Side-chain substitutions in a nanobody against a Sphingomonas DAGKc domain-containing protein

The target is a DAGKc domain-containing protein from Sphingomonas sp.

Target sequence: MSKVQRVALLSNPQSAGSIAELPRIRAFCAEHPHVFHYEVEEAGQVGAAMRSIARIRPALLAINGGKTTVEAALTELARLSPVLPPVAVIADGKVDALRRLLERAA

Starting nanobody, numbered sequentially along its chain: EVQLAESGGGLVEPGGSLRLSCAASGRVLGITLVGWGRQAPGKQRELVATIINDDMIFYVDSVKGRFTISRDNAKNTVYLQMNSLKPEDTAVYYCNANYRNISGRWEVSWGQGTQVTVSS

Predicted starting complex, target first:
Amino acid sequence: MSKVQRVALLSNPQSAGSIAELPRIRAFCAEHPHVFHYEVEEAGQVGAAMRSIARIRPALLAINGGKTTVEAALTELARLSPVLPPVAVIADGKVDALRRLLERAA
Amino acid sequence: EVQLAESGGGLVEPGGSLRLSCAASGRVLGITLVGWGRQAPGKQRELVATIINDDMIFYVDSVKGRFTISRDNAKNTVYLQMNSLKPEDTAVYYCNANYRNISGRWEVSWGQGTQVTVSS
């Protein structure tokens, strides 16, 4: 198995600012093929997205979304597996926050 | 890796309170989540309370209003204040941390657990 860690990124931006930032997030993910980007349009879609994310067994789950999105994601992960991946939340949906999160890897 | 040591468990009557502590040690590049899970006999481990990115706090519905998670960064310690305890809170409580280790890999560490028993 490759040593490159798979990262799952769940995006459900709710604010105008985080929605406007989404194209930059998509461009970042296109340039980083180990980052698997899952976009949803509303909280009701989070469960299905989390089931898909669990199947890839990511080394990190990054969440681009607010408290409701994070709560829904963690609730679904707990139902799917007793072993959760590490979780981080992208501040304000900013691509710079995502970049900093991933660039600290050695 | 992060080493986690829980304390504060015990036997308590319904309606009582306990405060769990979790001391963290080890060198890391950064911690993204600290929290508490629990596992009752015959059940899967469930998340109870978490702090994400230093300021986002989540509780499962069954403990909202009764449990409070907090931390003291100077002591590298996470707390779980458990009030109004019920028999269904009986479980082994585990502290956990999500972090990036010194080689840059993302990891989850769990402690060995502390038993909480709520019984008459």
């Amino acid at each position: 198995m490759s040593k490159v860690q798979r990262v799952a990124l769940l995006s459900n931006p709710q604010s105008a600012g985080s929605i406007a930032e989404l194209p930059r997030i998509r461009a970042f993910c296109a340039e980083h093929p180990h980052v698997f980007h899952y976009e949803v349009e509303e909280a009701g879609q989070v469960g299905a997205a989390m089931r898909s994310i669990a199947r890839i067994r990511p080394a990190l789950l990054a969440i681009n979304g607010g408290k409701t999105t994070v709560e829904a994601a963690l609730t679904e992960l707990a139902r799917l597996s007793p072993v959760l991946p590490p979780v981080a939340v992208i501040a304000d949906g900013k691509v710079d926050a995502l970049r900093r999160l991933l660039e600290r890897a050695a | 890796e992060v080493q986690l040591a829980e304390s504060g468990g015990g036997l308590v009557e319904p309606g009582g309170s306990l405060r769990l502590s979790c001391a963290a040690s080890g060198r890391v590049l950064g911690i993204t989540l600290v929290g508490w899970g629990r596992q009752a006999p015959g059940k899967q481990r469930e998340l109870v309370a978490t702090i994400i990115n230093d300021d986002m706090i989540f509780y499962v519905d069954s403990v909202k209003g009764r449990f409070t998670i907090s931390r003291d960064n100077a002591k590298n310690t996470v707390y779980l204040q458990m009030n109004s305890l019920k028999p269904e809170d009986t479980a082994v409580y585990y502290c956990n941390a999500n972090y990036r280790n010194i080689s840059g890999r993302w990891e989850v560490s769990w402690g060995q657990g502390t038993q909480v028993t709520v019984s008459s």

Every complex described here is a computed model, and every binding outcome is a prediction rather than a measurement.

The first design applies L29P+T32N+F58H+R105D to the starting binder, which serves as the template. In the template, L29 grazes the target's R104, T32 hydrogen-bonds to the V87 backbone and rests on A88, F58 lies against K67, V70 and E71, and R105 meets Q5. The binder bearing these substitutions is predicted to stick far worse than the template. No reliable pose emerges, so the loss cannot be traced to any one substitution.

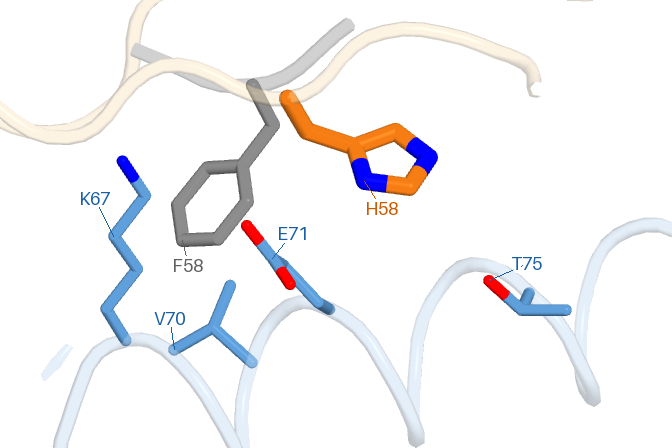
F58H beside the target's K67, V70, E71 and T75, with the old side chain in gray, the new one in orange and target residues in blue. The close-ups each come from a single predicted structure, whose polar contacts are dashed; the text counts only contacts that most of the models share.

The second design is T32A+L33M+I57V+W106I. Besides T32, it alters L33 and I57, which brush the target's V87 and K67 respectively, and W106 in CDR3, which covers L60, P86 and L101. Predicted binding favors the template. M33 gains packing on P86 and V87, but A32 makes no lasting contact, I106 retains only P86, and the binder's N98 and R100 lose their hydrogen bonds. Removing the threonine hydroxyl and the broad tryptophan ring plausibly costs more than methionine returns.

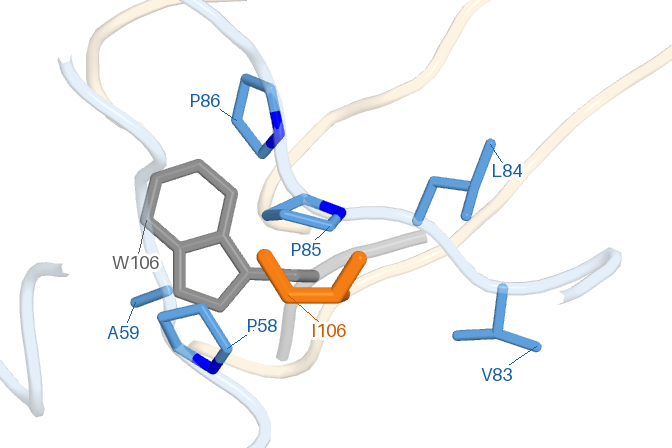
W106I near the target's A59, L84, P85 and P86, with the old binder laid onto the new pose.

L33Y alone places an aromatic ring at the CDR1 position that skims the target's V87. This form of the binder is expected to grip less tightly. Y33 only grazes L84 and V87, while the binder loses the salt bridge from K64 to the target's E71 and the hydrogen bond from N98 to the V87 backbone. The bulkier ring may disturb the fit without adding useful packing.

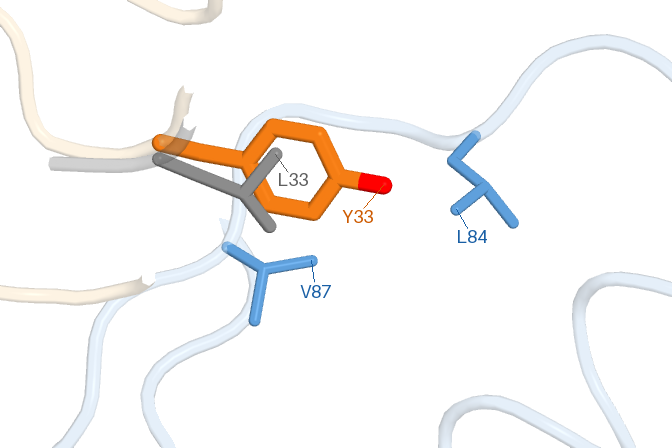
L33Y beside the target's L84 and V87.

The next substitution, R100E, reverses the charge of a CDR3 residue that hydrogen-bonds to the target's L101 backbone and lies against R104. Its modelled effect is a looser hold. E100 forms a salt bridge with R104 but cannot donate the bond to L101, and the hydrogen bond from the binder's N98 moves from V87 to P85. Pairing charges is evidently not enough, perhaps because an exposed salt bridge gains little over solvation by water.

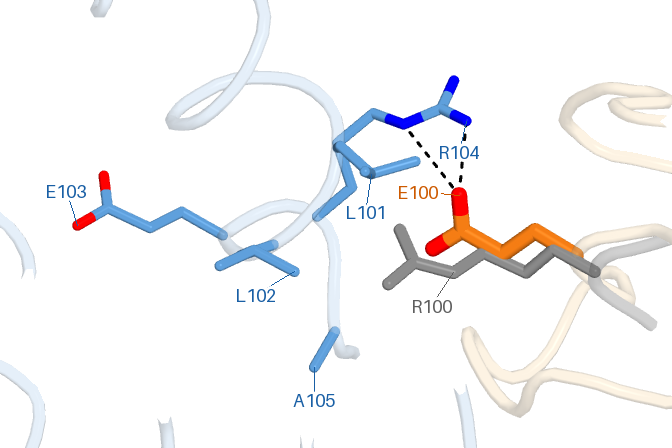
R100E with the target's residues L101 to A105.

D55G+I57L+R100L changes the same arginine together with D55, which has no stable target contact, and I57, at the edge of the target's K67. The combination amounts to a large upgrade in predicted binding and becomes the template. L100 packs against R104 and A105, the backbone of L57 bonds to K67, and G55 stays clear of the target. New backbone hydrogen bonds also link the binder's L29 to R104 and its G104 to Q5 and A106. Leucine may suit the aliphatic stem of R104 and the methyl of A105 while removing a like-charge repulsion, although its share of the gain is not isolated.

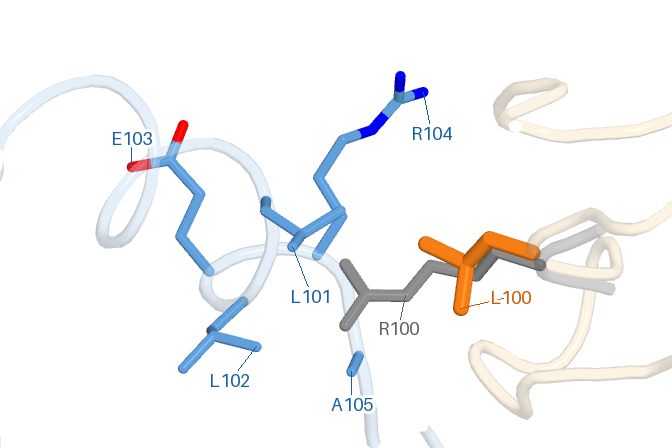
R100L with the target's residues L101 to A105.

L57F+N98G+L100R+S103P replaces both new leucines, along with N98, which contacts the target's P86 and the V87 backbone, and S103, which skims A106. Given these substitutions, the model expects greatly diminished binding. F57 loses K67, G98 scarcely reaches P86, and the hydrogen bonds from the binder's L29 to R104 and G104 to Q5 disappear. R100 still contacts R104 and A105, so the cause may lie partly in the shape of CDR3, which now has both a flexible glycine and a rigid proline added.

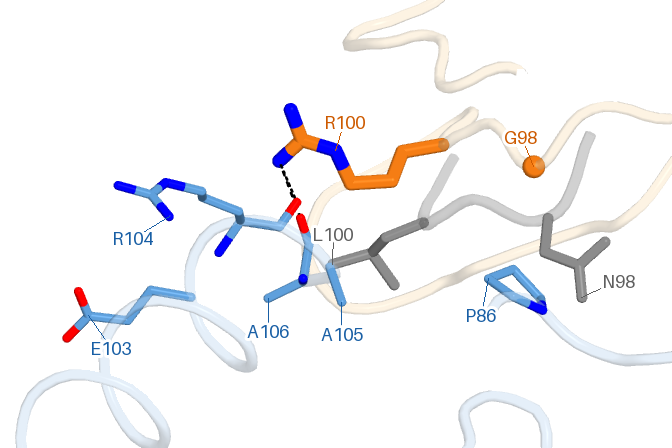
L100R+N98G near the target's P86, R104 and A105, with the old binder laid onto the new pose.

The seventh design is F58H+N98L+G104F+W106I. In the template, F58 rests on the target's E71 and L74, N98 on P86 and V87, G104 bonds to Q5 and A106, and W106 spans Q5, L60, P86 and L101. This binder is predicted to stick far worse than the template. The model cannot place it with confidence. Shrinking two aromatic side chains while enlarging a closely placed glycine offers several possible causes that cannot be separated.

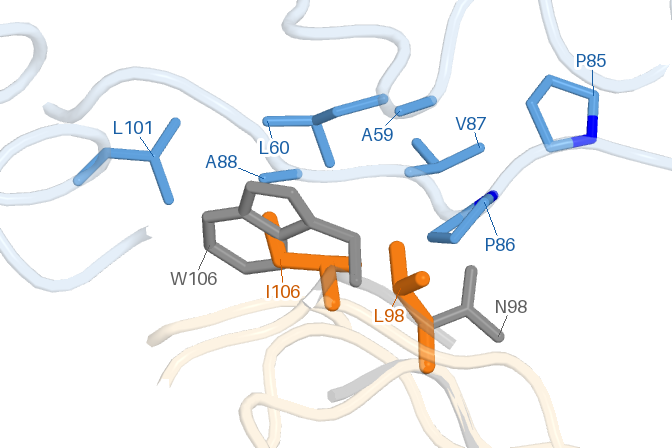
W106I+N98L near the target's L60, P86, V87 and L101, with the variant laid onto the earlier pose.

L29Q+T32M+G104I+W106N alters G104 and W106 again, together with the CDR1 contacts of L29 with the target's R104 and of T32 with V87 and A88. In computed binding, the advantage goes to the template. Q29, M32 and N106 all disengage, and I104 only brushes Q5. The binder shifts, bringing its R45, L47 and T50 against the target's P82 and L84, which suggests that the replaced residues help to fix its orientation.

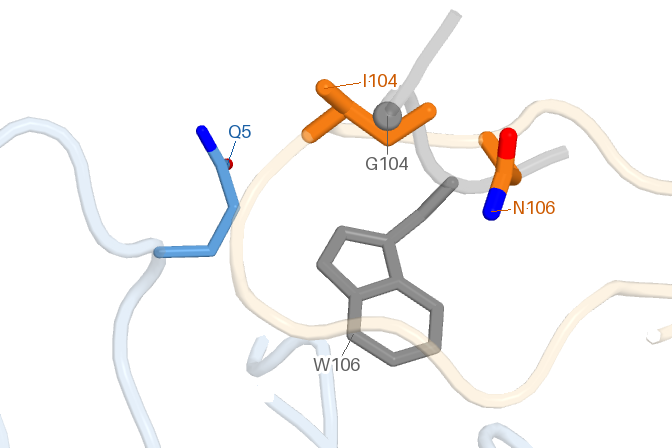
W106N+G104I near the target's Q5, with the old binder laid onto the new pose.

T32K+I52P+R105Q replaces the threonine at the target's V87 and A88, the CDR2 isoleucine lying on V89, and the arginine beside Q5. This form is predicted to grip far less tightly, and it yields no dependable pose. A long, charged lysine may fit poorly against the target's nonpolar strand, and proline may distort CDR2, but neither effect is tested alone.

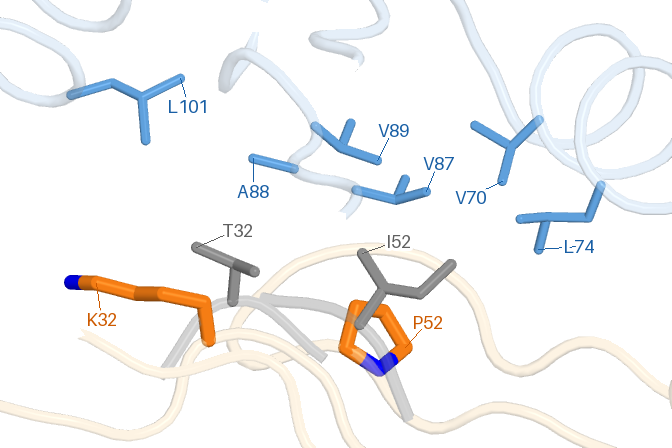
T32K+I52P near the target's V87, A88 and V89, with the variant laid onto the earlier pose.

N98A removes the amide that hydrogen-bonds to the target's V87 backbone, from a residue that also packs on P86. The modelled hold becomes tighter, and this design is the new template. A98 keeps the P86 contact, while the binder's L47, N53 and D54 gain packing on L84, A88 and V89 respectively. The hydrogen bond is therefore dispensable in the model. A methyl group probably lets the surfaces settle together without the cost of burying a polar amide.

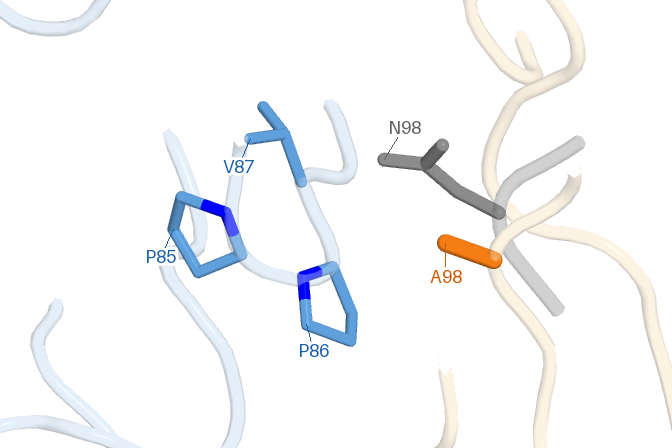
N98A beside the target's P85, P86 and V87.

L100I swaps the leucine lying on the target's R104 and A105 for its isomer. The result is a downgrade in predicted binding. I100 keeps R104 but loses A105, and the binder's L29, D54 and G104 lose contacts with R104, V89 and Q5 respectively. Since hydrophobicity hardly changes, shape is the likely cause: isoleucine branches closer to the backbone and may seat the loop less well.

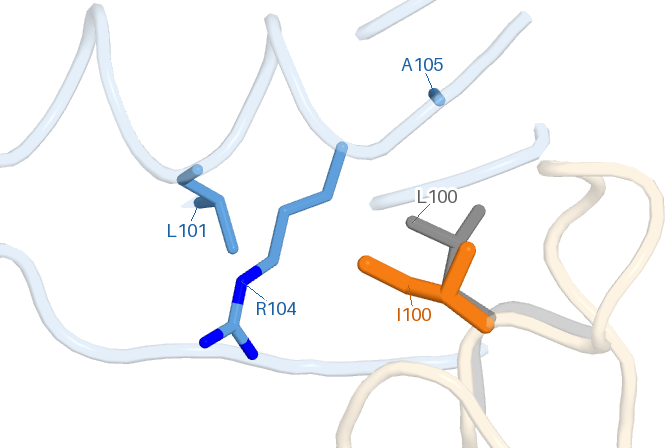
L100I beside the target's L101, R104 and A105.

I52L+D54S+L100S+W106P changes that leucine again, with I52 on the target's A88 and V89, D54 on V89, and W106, which now reaches Q5, A59, L60, P86, L101 and A105. The model expects much weaker binding. L52 and S54 stay in contact, and S100 hydrogen-bonds to the backbone of R104 and A105, but P106 retains only A59 and A105. The new polar bonds apparently cannot offset the lost nonpolar packing.

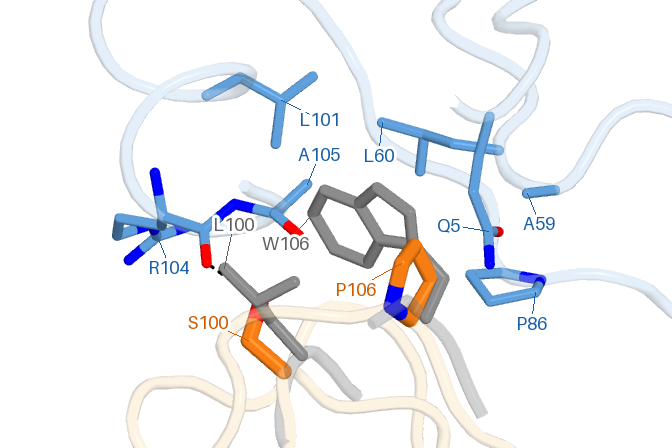
W106P+L100S near the target's L60, P86, L101, R104 and A105.

R105S shortens the CDR3 side chain that lies along the target's Q5. The binder bearing it is predicted to stick worse than the template. S105 hardly reaches Q5, and no other contact changes. Arginine's length thus seems useful even without an acidic partner.

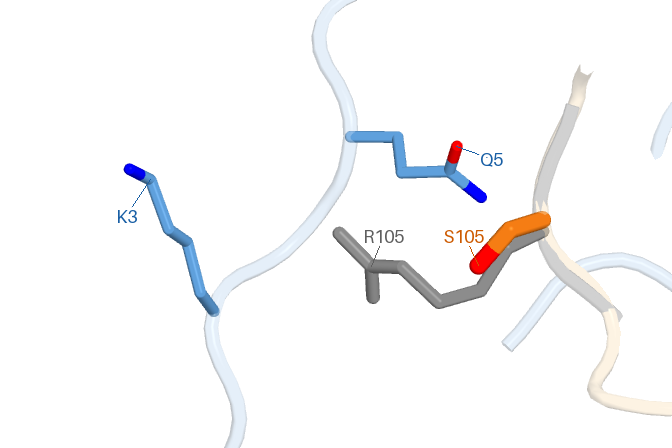
R105S beside the target's K3 and Q5.

L29I+L100Y+G104N alters the binder residues around the target's C-terminus, where L29 touches R104, L100 touches R104 and A105, and G104 bonds to A106 as well as Q5. Predicted binding strongly favors the template. Y100 keeps the packing and adds a hydrogen bond to the A105 backbone, but I29 disengages and N104 loses glycine's backbone bonds. Any side chain at binder position 104 may hinder that close approach, though this is not tested separately.

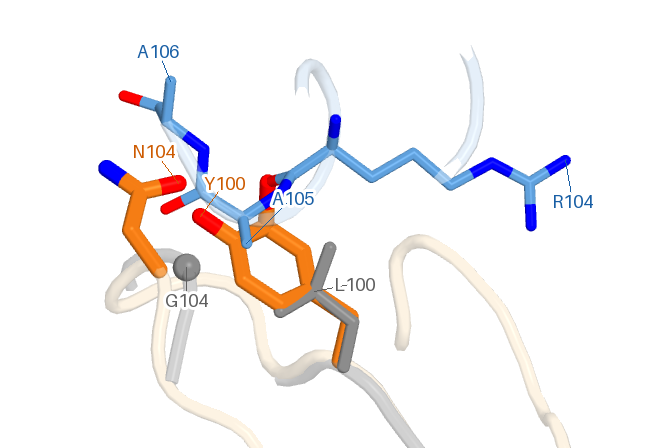
L100Y+G104N beside the target's R104, A105 and A106.

In V28T+V34I+M56T+I102S, only M56 has lasting target contacts, lying on K67 and V70. This form is expected to grip more tightly, and it becomes the template. T56 keeps V70, and the other substituted residues remain off the target. The binder's L33 and T50 now pack on L84, and its L47 forms a backbone hydrogen bond with P82, while L29, N53 and L100 give up packing on R104, A88 and A105 respectively. The binder appears to settle toward the target's P82–L84 loop, but the contacts do not reveal which substitution is responsible.

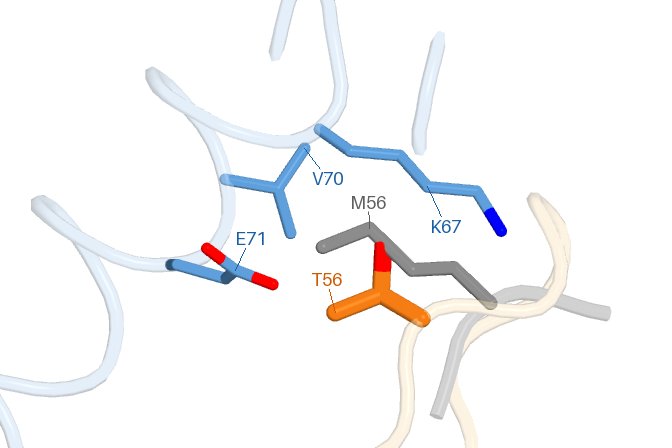
M56T beside the target's K67, V70 and E71.

I52H+L100Q+S102G+R105Y acts on I52, now against the target's L74 and V87, on the lightly engaged L100 and the free S102, and on R105, which bonds to the K3 backbone and lies along Q5. The predicted hold is far looser. No credible pose is found, leaving the cause open, although a polar histidine is plausibly a poor match for L74 and V87.

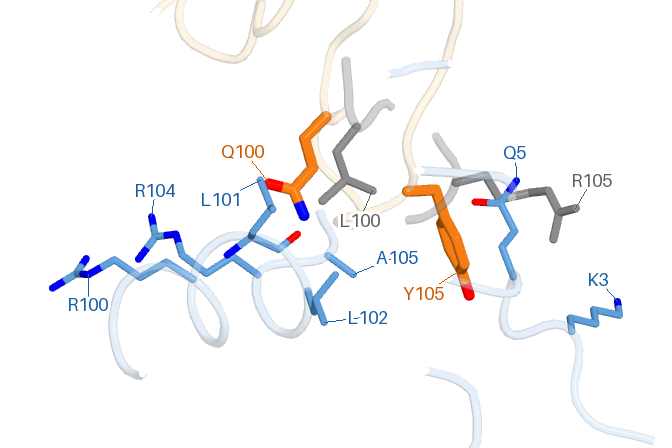
R105Y+L100Q near the target's K3, Q5, L101 and R104, with the variant laid onto the earlier pose.

L33H+I52V+N53D changes L33 on the target's L84 and V87, I52 on L74 and V87, and N53, which packs on V89 and bonds to its backbone. It represents a downgrade in computed binding. H33 adds P86 and a hydrogen bond to the P85 backbone, but V52 trades its contacts for V70, D53 keeps only the hydrogen bond, and the binder's R105 releases K3. Poorer nonpolar packing by CDR2 may outweigh the additions.

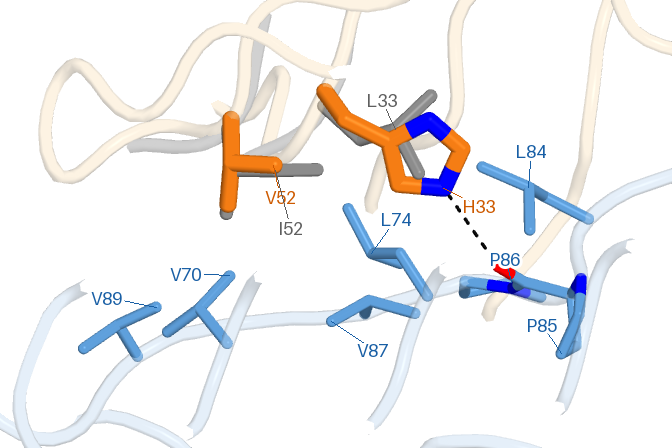
L33H+I52V near the target's V70, L74, L84, P86 and V87.

The best design overall is therefore the last template, V28T+V34I+D55G+M56T+I57L+N98A+R100L+I102S. It is predicted to bind far better than the starting nanobody, through a confidently modelled interface.

Final sequence: EVQLAESGGGLVEPGGSLRLSCAASGRTLGITLIGWGRQAPGKQRELVATIINDGTLFYVDSVKGRFTISRDNAKNTVYLQMNSLKPEDTAVYYCNAAYLNSSGRWEVSWGQGTQVTVSS

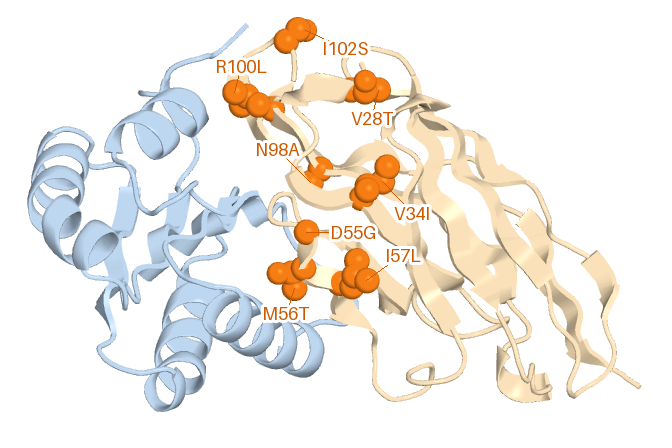
The final complex, with the target in pale blue, the binder in pale orange and side chains that differ from the start as orange spheres.

The predictions favor a binder that covers the target's largely nonpolar stretch from P82 to V89 and hydrogen-bonds to its backbone. In the binder, T32 and N53 supply short polar side chains for the backbone of V87 and V89, while L33, L47, T50, A98, V108 and W110 pack along V83 to V87. I52 and F58 offer nonpolar bulk to the target's helix around L74, with T56 on V70. W106 provides a broad aromatic surface for L60, P86 and L101, although it is never substituted alone.

Single substitutions give the firmest guidance on the binder's side chains. The models prefer alanine to asparagine at 98, leucine to tyrosine at 33, leucine to isoleucine at 100, and a long arginine to serine at 105. Combined substitutions suggest, less certainly, keeping T32, I52, F58, G104 and W106 and avoiding new prolines in the binding loops. The predictions also discourage giving up close packing for an extra polar bond, such as a salt bridge to the target's R104.